Side-chain swaps in an antibody Fv against H-NS/stpA-binding protein 2

The target was H-NS/stpA-binding protein 2 from Shimwellia: MLMTVLDYILKFRKINNLESLEKLFDHLNYSLTDSAEIINMYRAADHRRAELVSGGKLFDPGQVPKTIWRFVQ

The starting Fv, numbered sequentially along each chain, was: VH: QVQLVQSGAEVKKPGSSVKVSCKASGGSFSRSYFSWVRQAPGQGLEWMGGIFPIYGRANYAQKFQGRVTITADESTSTAYMELSSLRSEDTAVYYCARAQAPGLGGIGLESSGFDIWGQGTTVTVSS VL: QSALTQPASVSASPGQSITISCTGTSSNIGAFPYVSWYQQHPGKAPKLLIFDDDDRASGVSHRFSGSKSGNTASLTISGLQAEDEADYYCSSYDQYKPFVFGTGTKVTVL

Computed backbone of the complex, before any changes:
Amino acid sequence: MLMTVLDYILKFRKINNLESLEKLFDHLNYSLTDSAEIINMYRAADHRRAELVSGGKLFDPGQVPKTIWRFVQ
Amino acid sequence: QVQLVQSGAEVKKPGSSVKVSCKASGGSFSRSYFSWVRQAPGQGLEWMGGIFPIYGRANYAQKFQGRVTITADESTSTAYMELSSLRSEDTAVYYCARAQAPGLGGIGLESSGFDIWGQGTTVTVSS
Amino acid sequence: QSALTQPASVSASPGQSITISCTGTSSNIGAFPYVSWYQQHPGKAPKLLIFDDDDRASGVSHRFSGSKSGNTASLTISGLQAEDEADYYCSSYDQYKPFVFGTGTKVTVL
């Protein structure tokens, strides 16, 4: 019953600023134990960071424009 | 200019452990993903696990969970893989490889490519 | 379930084109735009050719191209040359096994 990348994207989309996102990320990074789920969470966190630096624009999974990544810190 | 240089070949007895090092130069160590991939003689590539040094958390393929430990030392820009309880079927070339992080701030596995590989370390397990 | 399926071997004459298939599932190739292709000569480390399904790595000849349809990715080598004789591996992210490699394809130049 592993949460997928999309499941984590939807979880992170409840958060609308980078500071709160990083707090949830840090909590999950501490508490999760399954390797695949941790990687899925990492992928989703990057995705949401990209959305937030794009003024909150939503992207489908795998559809973040490559030029956006230079703004993700 | 980015290079990954691995420790030398090892001959080990069954039941022992091996620890292979992978020293990175010419790049951001902490924001790269370092993976370990092995290749038994005449066989294909097999992903073992990896680590993001900035987070200090390793991830492992299920097959190796419990036998492999992957670590990173940021002060020396070196990743390590230790495989315990060795058997003859663990005889292989062990590679470290780096996944390119997207942009300056990307952490992730958004890029699917391992663009830099170490030279490989031959580990021979013989009784 | 731990490997993407590739043909064991493919051969052709110099100057011809070949296509290597890489078949996965909806949990890997079908789920992510992150197929990579690697070339490996005997005794050498793998070399990245293609990433993100169809992006060519730096310094890689335009004779190499990647494509994907559904759960199957393809590597096409046009204008086959002697130095293209090597083993080729695909890889993809996977939702449950973070990375999976293909079974490998030996390319022989006749």

All structures and outcomes described here were predicted by a model, and none was verified by experiment.

1. The first variant made four heavy-chain swaps: R to E at position 57, N to L at 59, P to M at 102 and G to I at 105. It ranked level with the starting design, which remained the reference. As the pose shifted, heavy-chain L59 reached target I38, and heavy-chain I105 settled against target F25, Y42, D46 and R49. Losing hydrogen bonds to the target backbone at N29, L32 and V72 may have offset that packing.

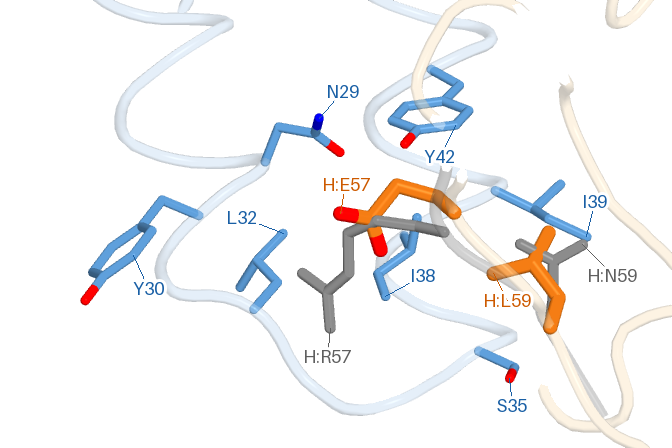
Heavy-chain R to E at 57 and N to L at 59 near target N29, I38 and I39, with old side chains gray, new ones orange and target residues blue. These views use one predicted model apiece and draw its polar contacts as dashes; the text counts only contacts that most of the models share.

2. Heavy-chain N to K at position 59, with light-chain F to P at 51, ranked lower. Heavy-chain N59 had rested against target S35 and I39, while light-chain F51, in the framework, grazed target K66. The model could not place this variant reliably, leaving the cause unclear.

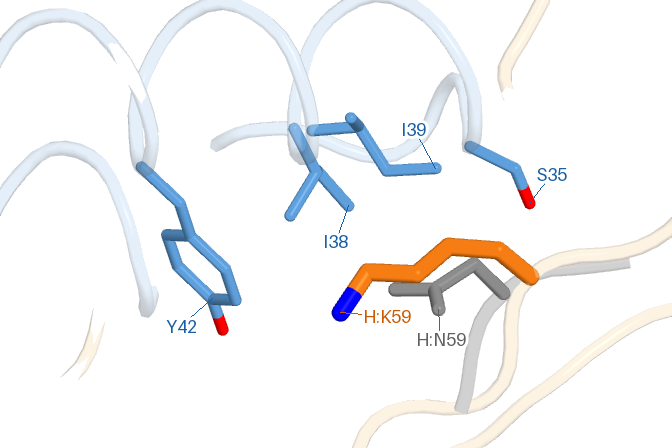
Heavy-chain N to K at 59, with target S35, I38 and I39.

3. Heavy-chain Y to D at position 55 made binding far less likely, by the model. This CDR-H2 tyrosine had lain against target F25 and Y42. No dependable pose emerged, but a short, charged aspartate probably suited that aromatic patch poorly.

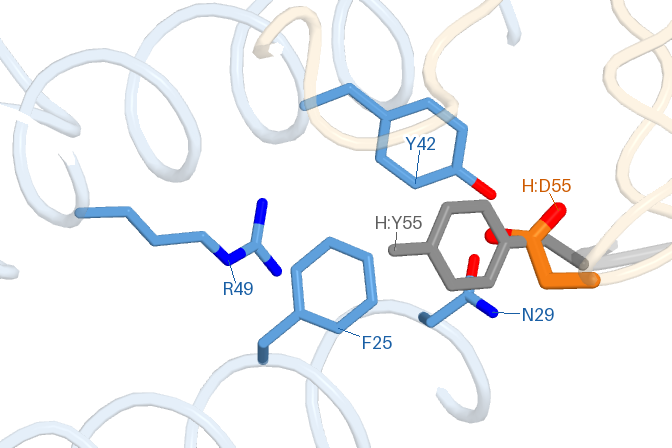
Heavy-chain Y to D at 55, overlaid on the earlier pose beside target F25 and Y42.

4. Pairing heavy-chain A to Y at position 58 with light-chain P to Y at 33 left the rank essentially unchanged. Heavy-chain Y58 only brushed target S35. Light-chain position 33 traded target G62 for V5, but light-chain F32 lost V5, so one ring may simply have replaced another.

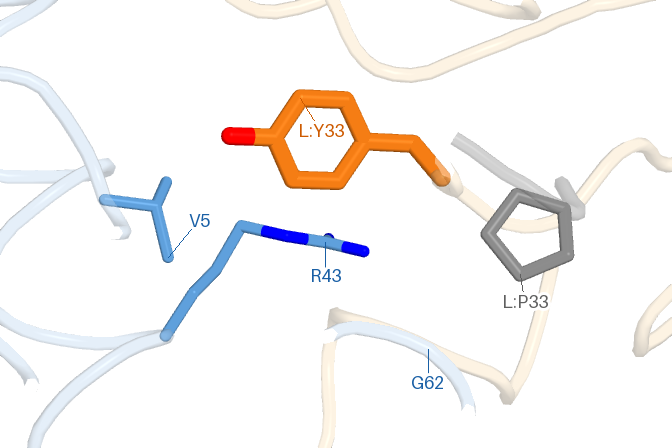
Light-chain P to Y at 33, with target V5 and G62.

5. With heavy-chain N to V at position 59, the variant ranked far higher and became the reference. Valine kept target S35 and I39 and added I38, while heavy-chain R57 gained target I38 and heavy-chain I107 gained target Y42. A compact nonpolar group plausibly matched these helical isoleucines better than an amide. Leucine had made similar contacts in variant 1, where other swaps obscured its effect.

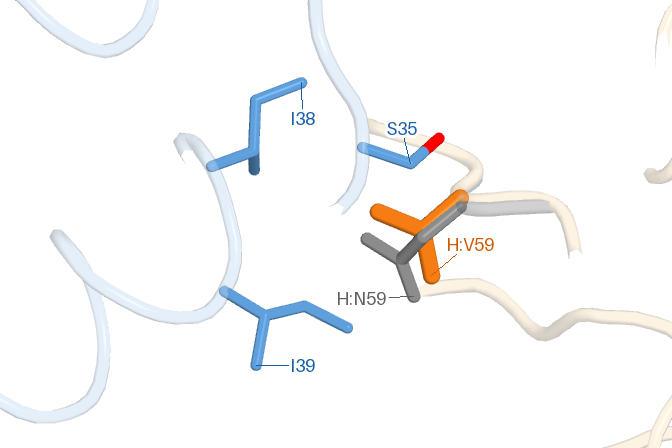
Heavy-chain N to V at 59, with target S35, I38 and I39.

6. Heavy-chain P to V at position 102 made no appreciable difference to the rank. In this reference the CDR-H3 proline lacked a consistent partner. Valine met target W69, apparently to little benefit.

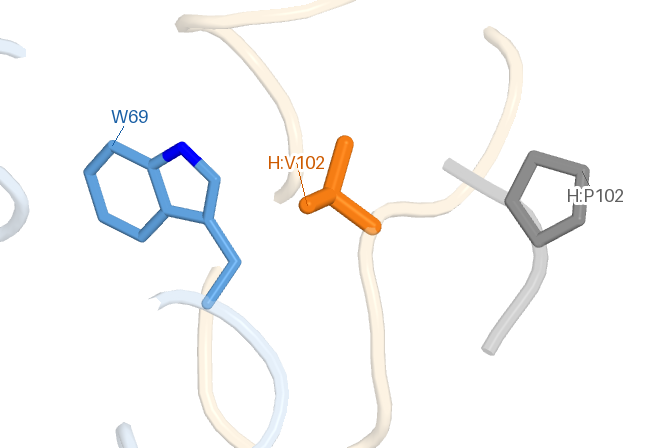
Heavy-chain P to V at 102, overlaid on the new pose beside target W69.

7. Heavy-chain I to F at position 107 tied with the reference. Both side chains leaned on target Y42, suggesting that either hydrophobic shape fitted, although a backbone hydrogen bond to target D46 disappeared.

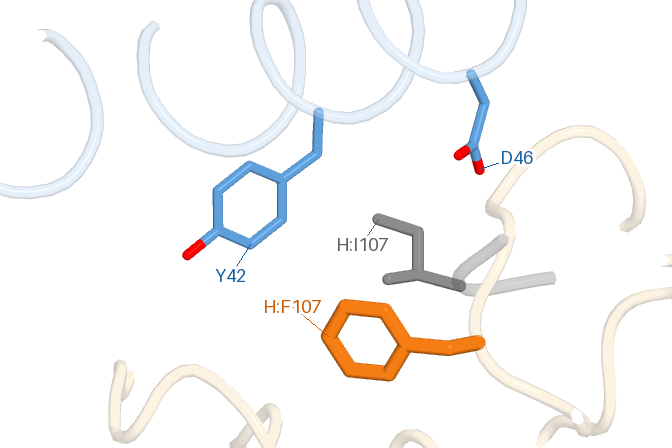
Heavy-chain I to F at 107, with target Y42 and D46.

8. A variant carrying heavy-chain F to L at position 52 and light-chain Y to H at 93 was less likely to bind, by the model. Leucine lost the ring's contacts with target I39 and Y42, whereas histidine retained target R43. The lost packing was a plausible cause, though neither swap was tested alone.

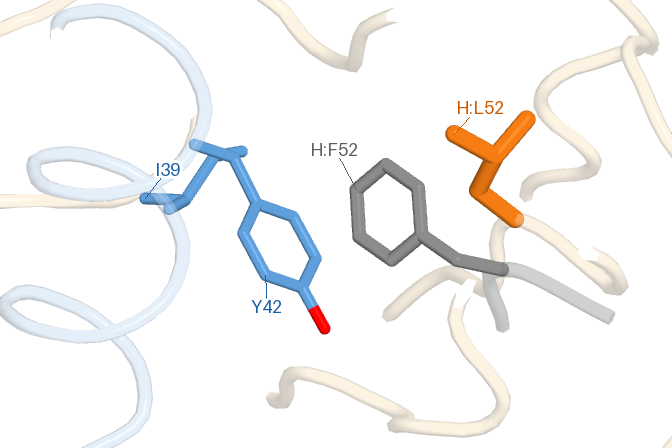
Heavy-chain F to L at 52, with target I39 and Y42.

9. Heavy-chain A to T at position 58, G to I at 103 and G to E at 106 accompanied light-chain F to S at 99. The combination ranked lower. Heavy-chain position 106 moved its backbone hydrogen bond from target V72 to W69, and heavy-chain I107 lost its bond to target D46. The other new residues made little or no contact. Replacing flexible glycines may have strained CDR-H3.

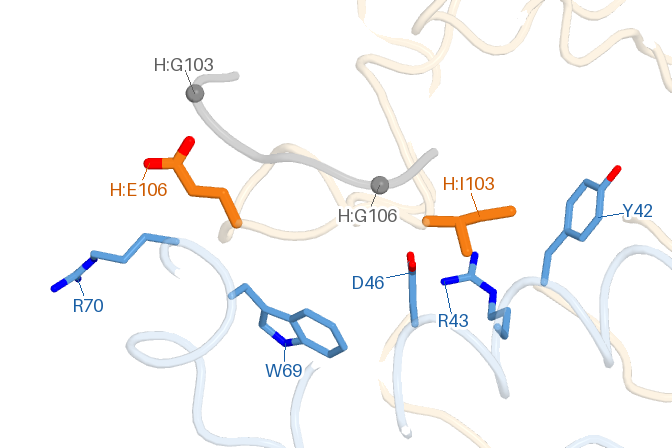
Heavy-chain G to E at 106 and G to I at 103, overlaid on the new pose near target D46 and W69.

10. Heavy-chain I to F at position 107 returned alongside light-chain P to F at 33. The pair ranked higher and became the reference. Light-chain F33 lay against target V5 and R43, while its neighbor F32 kept target V5 and gained P61. Heavy-chain F107 only skimmed target D46 and had been neutral alone, so the CDR-L1 ring probably supplied the gain, perhaps with its help. Tyrosine in variant 4, by contrast, had met target V5 only as light-chain F32 lost it.

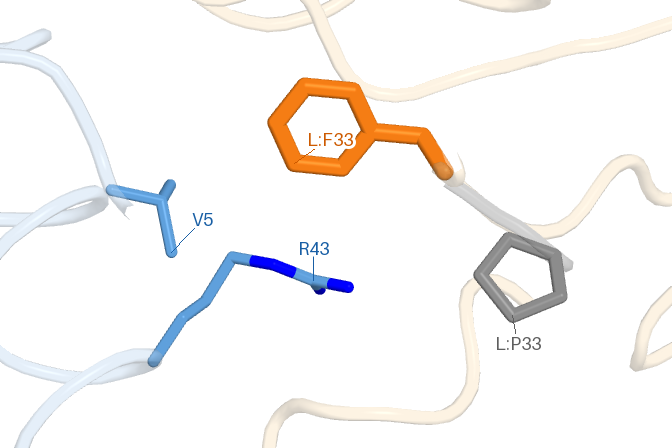
Light-chain P to F at 33, overlaid on the new pose beside target V5 and R43.

11. After light-chain D to I at position 54, the rank held steady. The CDR-L2 aspartate had scarcely reached target K66, and isoleucine found no lasting partner, as expected of a peripheral position.

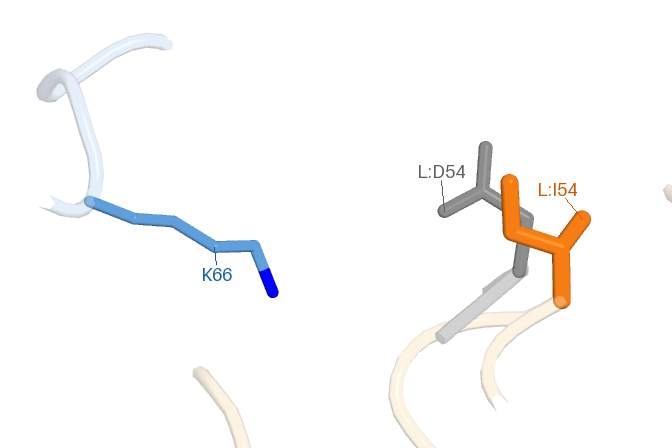
Light-chain D to I at 54, with target K66.

12. Heavy-chain F to I at position 52 and A to L at 58 were combined with light-chain Y to I at 34 and D to N at 55. This variant ranked far lower. Heavy-chain I52 kept target Y42 but lost I39, and heavy-chain L58 made only glancing contact. The light-chain swaps removed a hydrogen bond to the backbone of target G62 and a salt bridge to target K66. Any of these losses could have contributed.

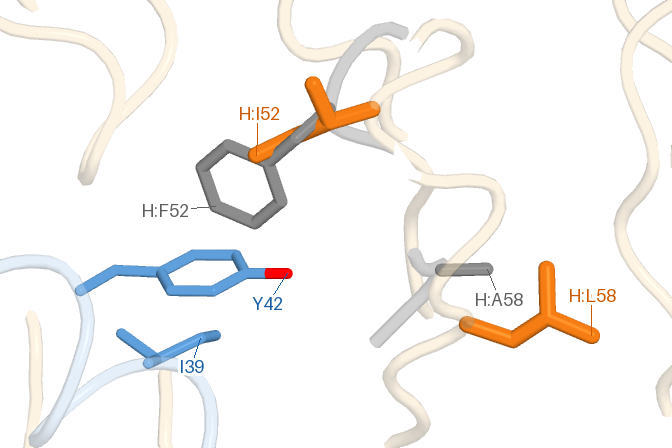
Heavy-chain F to I at 52 and A to L at 58, with target I39 and Y42.

13. Heavy-chain V to N at position 59 restored the original residue and made binding far less likely, by the model. Asparagine held target I39 but lost S35 and I38, and heavy-chain F52 also left target I39. New hydrogen bonds from light-chain Y93 to target N40 evidently did not compensate, reinforcing the case for valine's nonpolar packing.

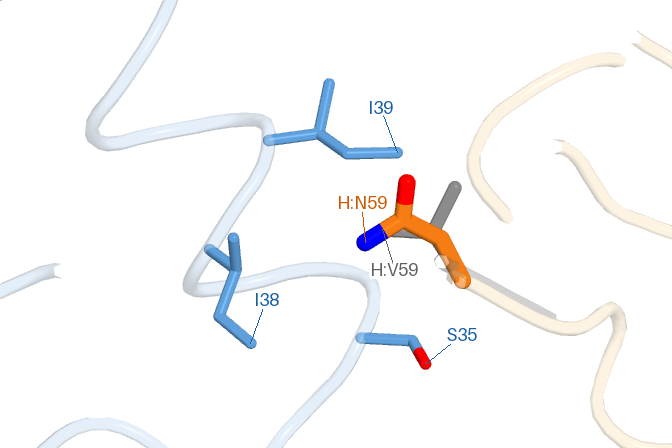
Heavy-chain V to N at 59, with target S35, I38 and I39.

14. Heavy-chain G to S at position 113 came with light-chain Y to H at 34, Q to D at 95 and P to G at 98. The variant ranked higher and became the reference. Light-chain H34 preserved the bond to target G62, and light-chain D95 kept target T4, V5 and N40. Light-chain G98 gave up target A36 and I39, and heavy-chain S113 had no regular partner. Elsewhere, heavy-chain W47 met target I39, and heavy-chain F107 and S112 gained hydrogen bonds to target D46 and R43, respectively. The benefit may therefore have been indirect, and no single swap could be credited.

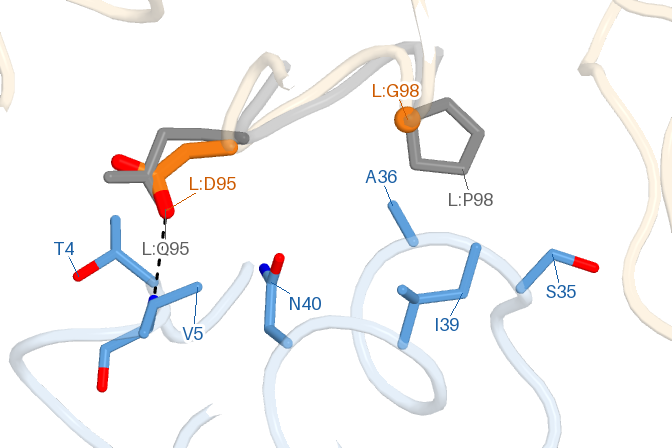
Light-chain Q to D at 95 and P to G at 98, with target T4, V5, I39 and N40.

15. Light-chain D to N at position 95 was about as likely to bind as the reference, by the model. Contacts with target T4, V5 and N40 persisted, suggesting that the charge was dispensable. Light-chain D52 lost its salt bridge to target K66 without evident cost.

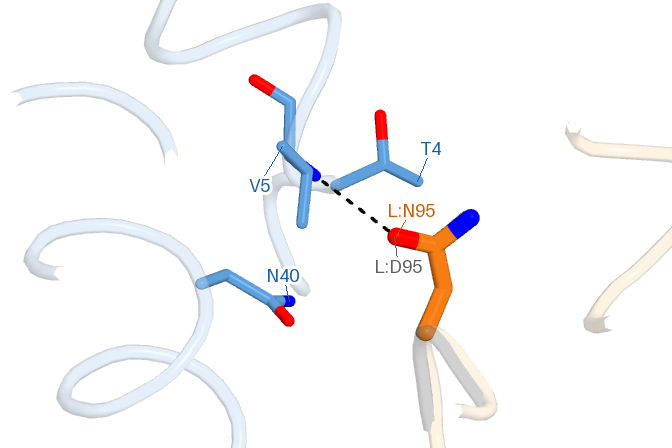
Light-chain D to N at 95, with target T4, V5 and N40.

16. Heavy-chain Y to M at position 55 ranked level with the reference. Methionine covered target F25 and Y42 as tyrosine had. Together with the aspartate result, this implied a need for nonpolar bulk, with or without a ring.

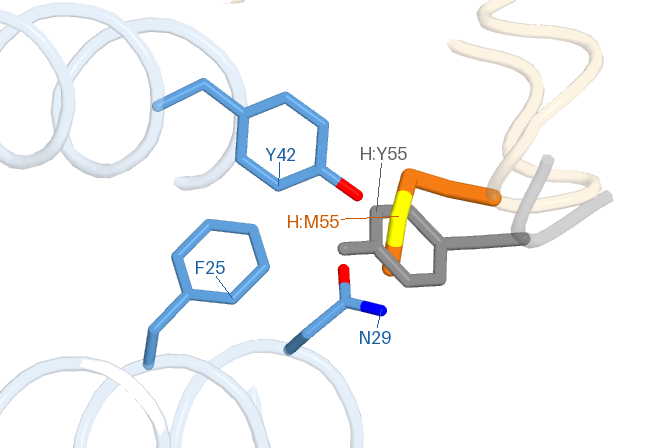
Heavy-chain Y to M at 55, with target F25 and Y42.

17. Heavy-chain L to F at position 104 hardly moved the rank. A faint contact with target W69 gave way to packing against target R70, which apparently added little.

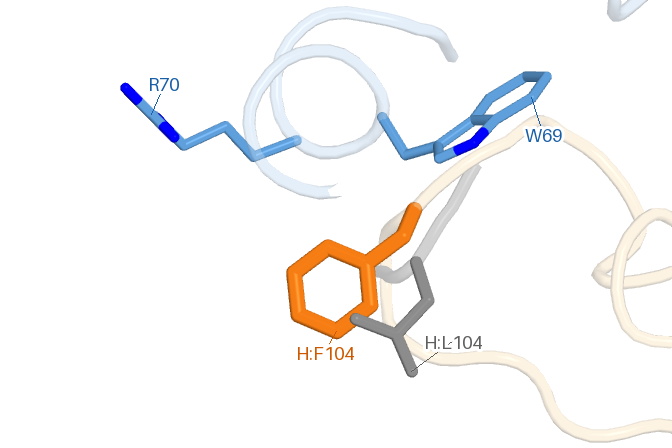
Heavy-chain L to F at 104, with target W69 and R70.

18. Heavy-chain L to I at position 109 joined light-chain F to Y at 32, F to V at 33 and D to E at 55. Together they ranked lower. Heavy-chain I109 gained target V5, I9, H47 and P61, and light-chain E55 kept the salt bridge to target K66. However, light-chain Y32 lost target L6, and light-chain V33 lost target V5 and most contact with R43. Thinner CDR-L1 packing may have outweighed the gains.

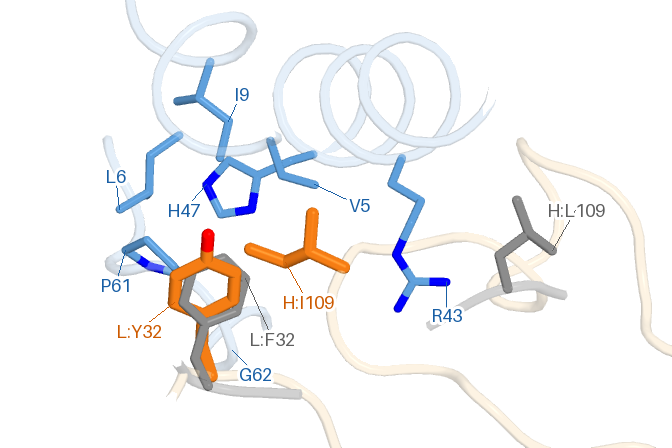
Heavy-chain L to I at 109 and light-chain F to Y at 32, overlaid on the new pose near target V5, L6, R43 and P61.

Variant 14 was the best design overall and ranked far higher than the start. It carried heavy-chain V59, F107 and S113 with light-chain F33, H34, D95 and G98.

Its sequence was: VH: QVQLVQSGAEVKKPGSSVKVSCKASGGSFSRSYFSWVRQAPGQGLEWMGGIFPIYGRAVYAQKFQGRVTITADESTSTAYMELSSLRSEDTAVYYCARAQAPGLGGFGLESSSFDIWGQGTTVTVSS VL: QSALTQPASVSASPGQSITISCTGTSSNIGAFFHVSWYQQHPGKAPKLLIFDDDDRASGVSHRFSGSKSGNTASLTISGLQAEDEADYYCSSYDDYKGFVFGTGTKVTVL

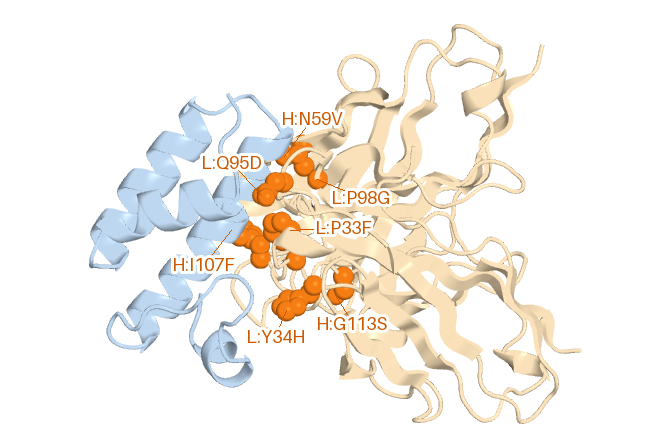
The final complex, with the target pale blue, the binder pale orange and side chains that differ from the start as orange spheres.

The predictions favored nonpolar cover for target F25, I38, I39 and Y42. The clearest preferences were valine at heavy-chain 59 and tyrosine or methionine at heavy-chain 55, with asparagine at the former and aspartate at the latter to be avoided. Heavy-chain 107 accepted isoleucine or phenylalanine. Less certainly, grouped swaps favored phenylalanine at heavy-chain 52, against target Y42, and at light-chain 32 and 33, around target V5.

The favored design also kept a hydrogen-bond donor at light-chain 34 for target G62, an acid at light-chain 55 for target K66, and a polar residue at light-chain 95 near target V5 and N40. Combinations that shrank the interface rings or replaced heavy-chain G103 and G106 ranked lower, and extra packing against target W69 or R70 alone brought no predicted gain.